The target is a Clostridia protein containing a glycosyl transferase family 28 C-terminal domain. The site spans its C-terminal helix, the loop leading into it, and a neighboring patch of helices and loops. Structures and outcomes here are computed rather than measured, so read every effect on binding as a prediction.

Target sequence: MIFVILGTHELEFKRLLKYLEDMDIKEKVVIQSGNTQFSSEKYEIIPFLSQSDFDKYIDESELIITHGGVGSILTGLKHNKKVITMARLSKYNEHNDDHQLEICNKLSKEGYTINCTDFESLKEAIYNYRDIELKPYIFNNDELVNFIDETIKNI

Starting minibinder: SIEIYDKVLKWLLTLFGIEKKRIKRLKKAVKKAEKKGKAEEVIANILVKLFSVHSDNPYAAAVLEELQKAKSPRAVVETALRLALADGFDPN

Binder helices 2 and 3 lie against target L144, F147, I148 and I152, while helices 1, 4 and 5 reach the patch around target V70 and H99. Each step makes swaps in the template, the best design so far.

What happens with L50F in helix 3 and F89Y in a loop?

Result: Predicted affinity falls sharply. F50 meets target L144 as leucine did, and Y89 finds target F54, but binder T14 loses its backbone hydrogen bond to target K78. The added bulk may shift the fit.

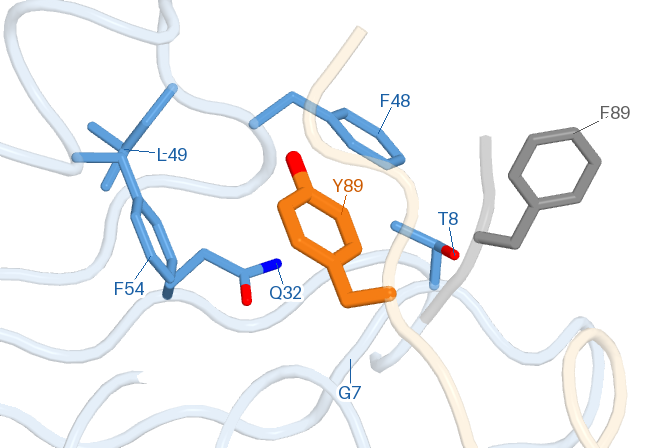
F89Y near target T8 and F54, with the old side chain gray, the new one orange and target residues blue. In every panel, a dashed line is a polar contact in that particular model; a bond that most other predictions lack is treated as absent in the text.

How about D6W in helix 1, I18V in a loop, I46V in helix 3 and A62R in helix 4?

Result: This design is predicted to bind better and becomes the template. Where alanine made little contact, R62 forms a salt bridge with target D97 and rests against target H99. Position 46 moves from target F147 to I148, V18 loosens its contacts, and W6 makes no lasting one. The new charge pair plausibly helps, though no swap is isolated.

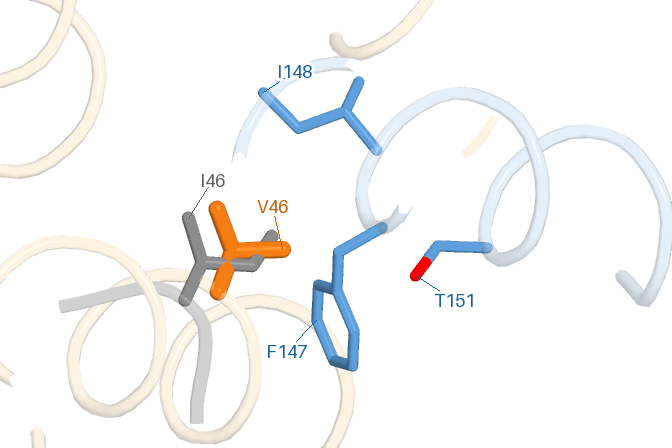
I46V beside target F147, I148 and T151.

What do L15G in helix 1 and Y59E in helix 4 do?

Result: The pair scores far below the template. Glycine gives up leucine's packing against target V70, G71 and L74. E59 still meets target V70 and I103, but a charge probably suits those nonpolar side chains less than tyrosine's ring does.

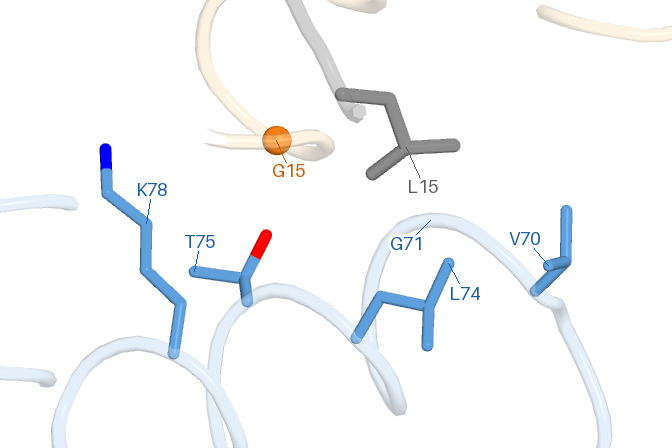
L15G beside target V70, G71 and L74.

And K32A in helix 2 with N57S in a loop?

Result: These are expected to reduce affinity greatly. A32 only grazes target I155, where lysine packed, and S57 keeps the hydrogen bond to target Y137 without the packing. Binder R62 also loses its bridge to target D97, so some of the cost may be indirect.

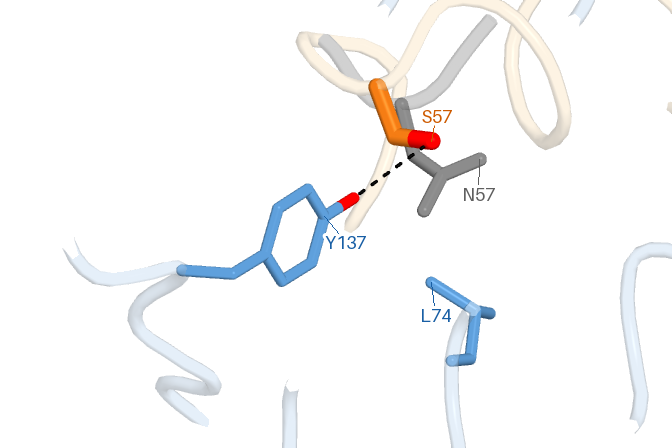
N57S near target L74 and Y137.

What follows from F16E in helix 1, L50Y and V53L in helix 3, and D87S in helix 5?

Result: The variant is predicted to bind far worse. E16 loses the ring's contact with target L74 and puts a charge against target F139 and L144, a likely mismatch. Y50 and L53 both meet that same leucine, while S87 trades target H99 for backbone hydrogen bonds around target G71.

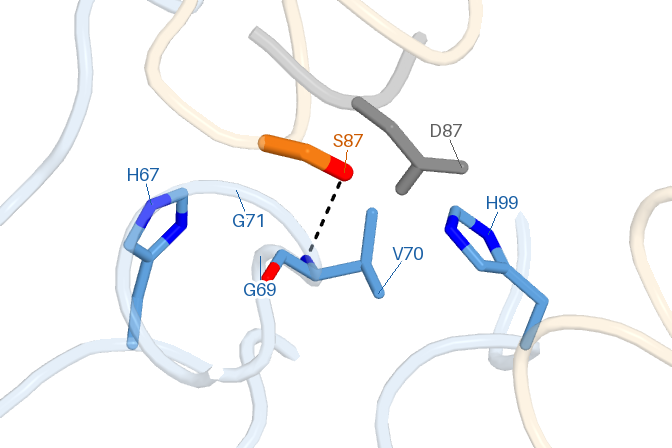
D87S among target G69, V70, G71 and H99.

What if L15F and F16L in helix 1 join R62L in helix 4 and A86G in helix 5?

Result: Predicted affinity falls steeply. F15 reaches target F139, but L16 leaves target L74 and G86 drops a backbone hydrogen bond to target H95. L62 settles against target I103 and K106 and, being uncharged, cannot pair with target D97. Any of these losses could contribute.

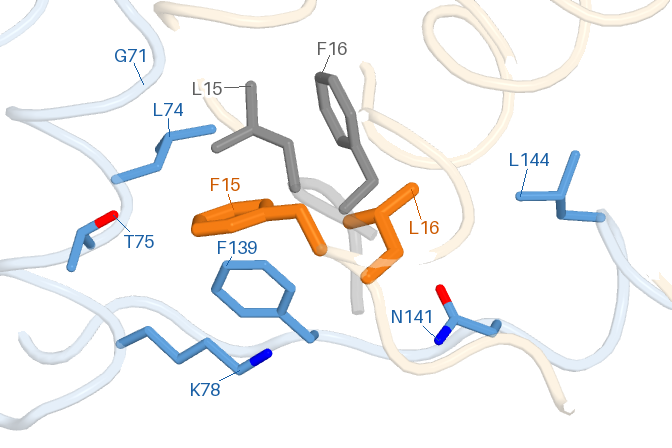
L15F and F16L near target L74, K78 and F139.

How do L26R and K36Y, both in helix 2, fare?

Result: They score below the template. R26 keeps leucine's contact with target I148 but leaves target I152. It bridges to target D149 as binder R22 loses that partner, apparently exchanging one salt bridge for another at the expense of nonpolar packing. Y36, like the lysine, only brushes target I155.

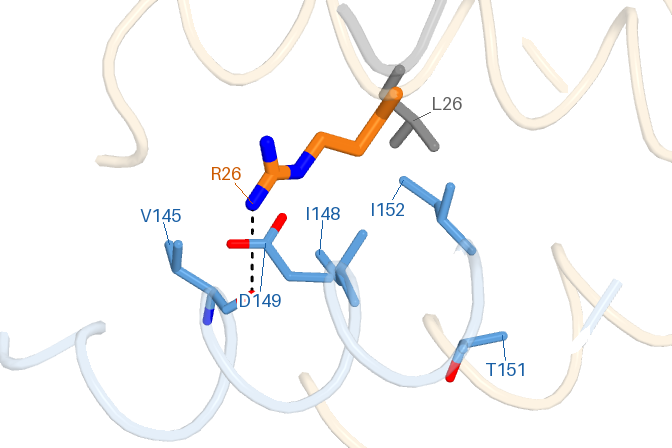
L26R beside target I148, D149 and I152.

What about V18P in a loop, with R25K, V53A and Y59R in helices 2, 3 and 4?

Result: This set is predicted to bind much worse. The binder cannot be placed reliably, so its new contacts are unknown. In the template, R25 pairs with target D149, V53 meets target E143, and Y59 covers target V70 and I103, where a charge may be unwelcome.

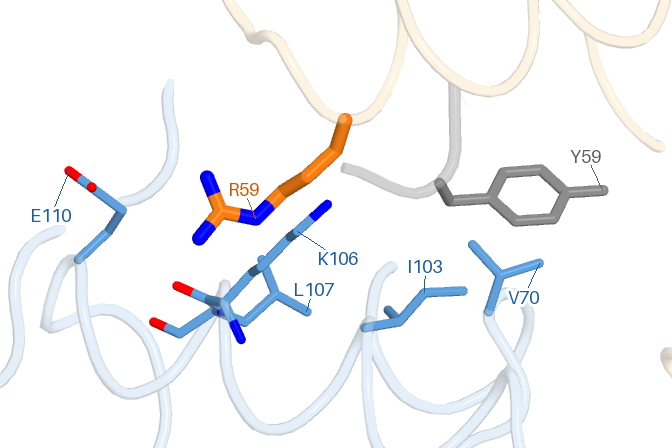
Y59R near target V70 and I103, with the variant laid onto the earlier design's pose.

What comes of T14S and L15N in helix 1?

Result: Predicted affinity rises, and both swaps enter the template. S14 keeps the hydrogen bond to target K78, which uses the binder's backbone. N15 retains target G71 but gives up target V70 and L74. A polar residue is evidently tolerated here, though the contacts do not clearly explain the gain.

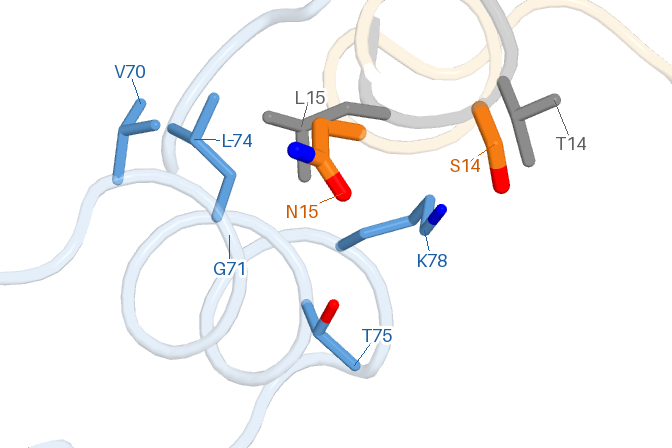
T14S and L15N near target G71, L74 and K78.

Where do N15Y and F16M in helix 1, plus P58L and Y59I in helix 4, lead?

Result: The design scores far below the template. Its placement is too uncertain to read contacts from. The swaps replace F16 against target L74, P58 against target I103, K106 and L107, and Y59 against target V70, and add bulk near target G71. Shape may matter here as well as hydrophobicity.

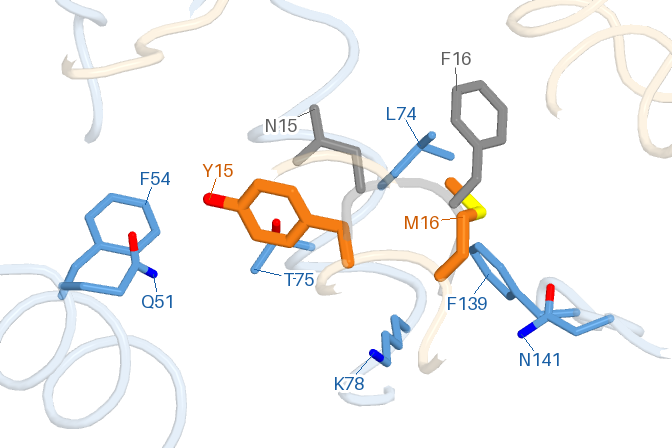
N15Y and F16M near target L74, K78 and F139.

What is the effect of R25Q in helix 2 with L50R in helix 3?

Result: A large fall in predicted affinity follows. Neutral Q25 loses the salt bridge to target D149 and most of the contact with target I152. R50 sets a charge against target L144, where leucine offered a nonpolar match. Either could be costly.

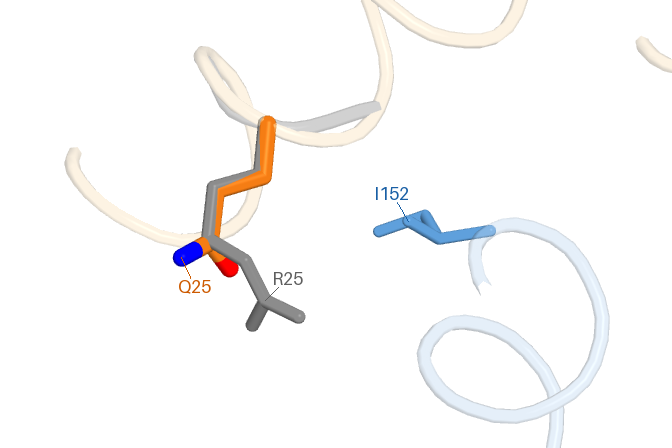
R25Q beside target I152, with the old binder laid onto the new pose.

How does Y59I in helix 4 do alongside D87S in helix 5?

Result: The pair is expected to reduce affinity substantially. I59 keeps target V70 and I103 and adds target L74 and L107, so more contact need not mean a better design. S87 bonds to the backbone of target G71 but loses aspartate's hydrogen bond to target H99, perhaps the more valuable link.

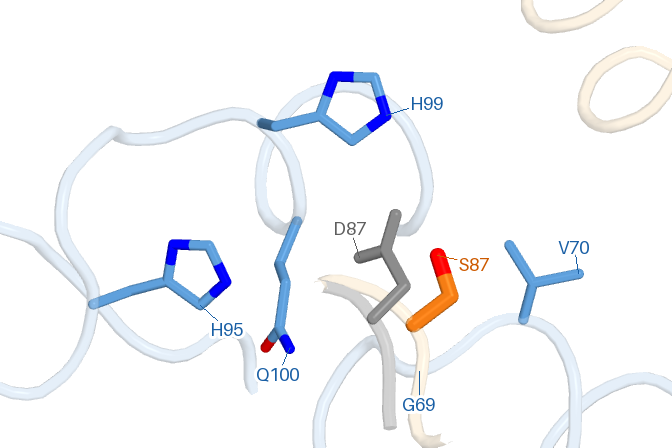
D87S near target G69, V70 and H99.

What happens with R22L in helix 2 and H54T in helix 3?

Result: The variant is predicted to bind worse. L22 preserves the packing against target V145 and I148 but cannot bridge to target D149, and the shorter T54 loses histidine's hydrogen bond to target N141. The missing polar links probably account for the decline.

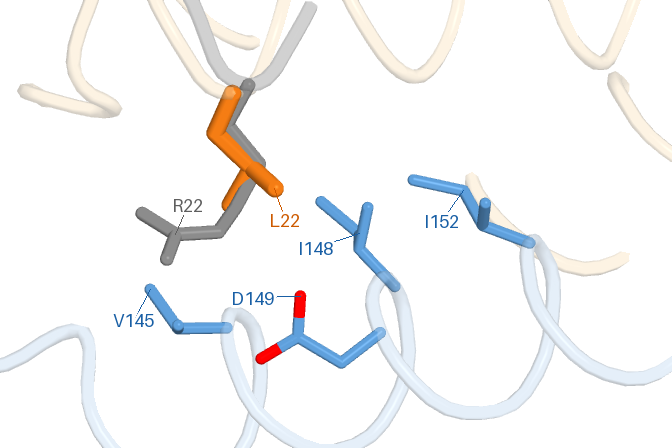
R22L beside target V145, I148 and D149.

And D56S in a loop with Q68K in helix 4?

Result: These are expected to enhance affinity and are carried forward. Neither position holds a lasting contact with the target before or after, so the contacts offer no explanation. Both make the binder's net charge more positive, which might act at a distance.

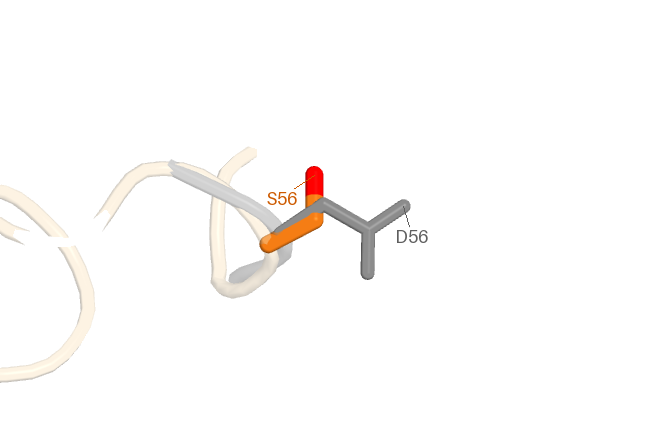
D56S, with no target residue close enough to draw.

What do K36V in helix 2 and N45D in helix 3 bring?

Result: Predicted affinity is about unchanged, and the template stays. D45 lies against target F147 as the similarly shaped asparagine did, and V36 gives up only a faint touch on target I155.

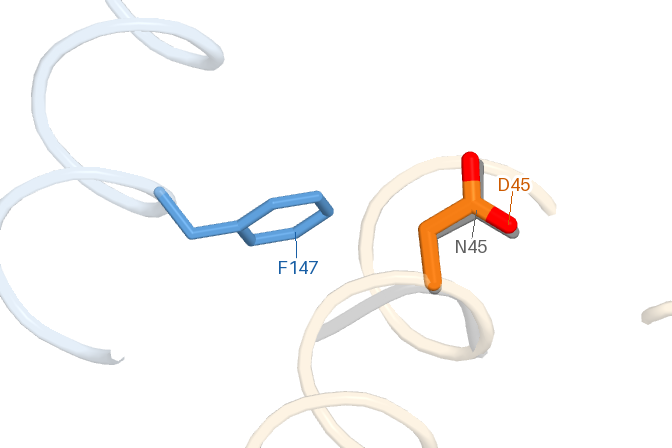
N45D beside target F147.

How about F16M in helix 1 with K36R in helix 2?

Result: This design scores far below the template. M16 keeps target L74 and the backbone bond to target N141 but exchanges target V70 for F139, and binder R62 loses its salt bridge. R36 remains marginal at target I155, making the lost ring the likelier cause.

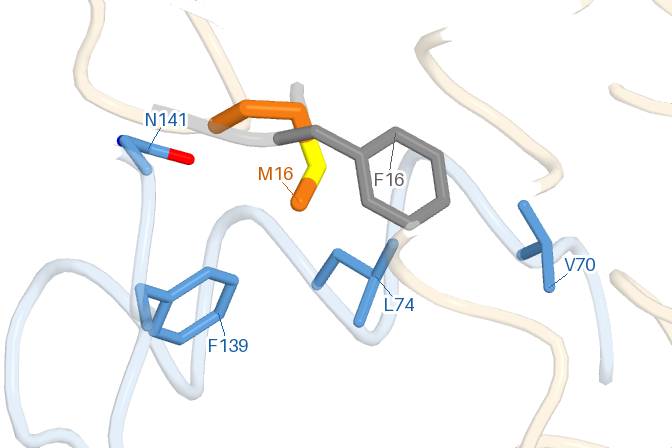
F16M among target V70, L74, F139 and N141.

What about A86G in helix 5 and G88T in the following loop?

Result: Predicted affinity falls a long way. G86 keeps its backbone hydrogen bond to target H95, while T88 touches target H67 and loses glycine's backbone bond to target T8. Glycine may loosen the helix, and branched threonine may restrict the loop.

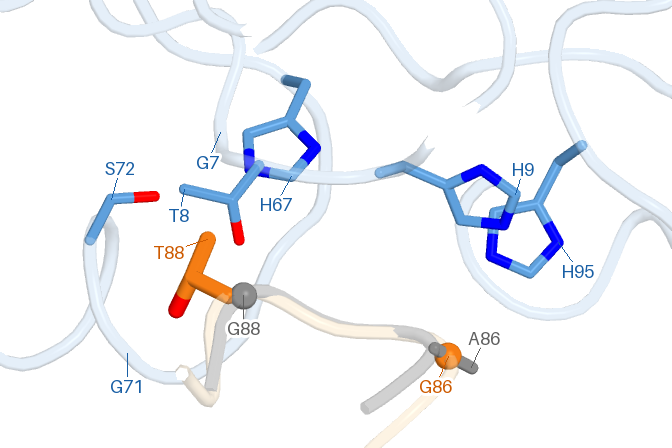
A86G and G88T near target T8, H67 and H95.

The best design overall carries D6W, T14S, L15N, I18V, I46V, D56S, A62R and Q68K. It is predicted to bind far better than the start, with a confidently modeled interface.

Final sequence: SIEIYWKVLKWLLSNFGVEKKRIKRLKKAVKKAEKKGKAEEVIANVLVKLFSVHSSNPYAARVLEELKKAKSPRAVVETALRLALADGFDPN

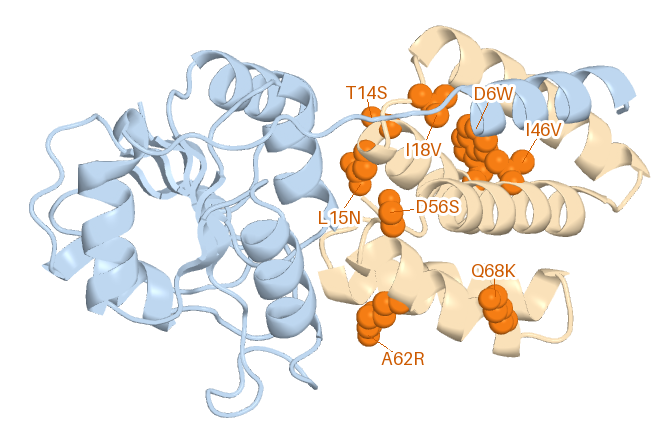
The final complex, with the target pale blue, the binder pale orange and side chains that differ from the start as orange spheres.

So what does this target want? Because swaps always came in groups, preferences at single positions are inferences. Along the target's C-terminal helix, the predictions favor moderately sized nonpolar side chains, with binder L26, V46 and L50 covering target L144, I148 and I152, flanked by binder R22 and R25 pairing with target D149. On the neighboring patch, they favor aromatic rings at binder 16 and 59 against target V70, L74 and I103. They also favor specific polar links: binder R62 to target D97, binder D87 to target H99, and binder H54 to target N141.

Binder positions 14 and 15 accept serine and asparagine, and 45 accepts aspartate. The predictions argue against charges at binder 16, 26, 50 or 59, aromatic bulk at 50, removing the rings at 16 or 59, and altering A86 and G88 around the end of helix 5.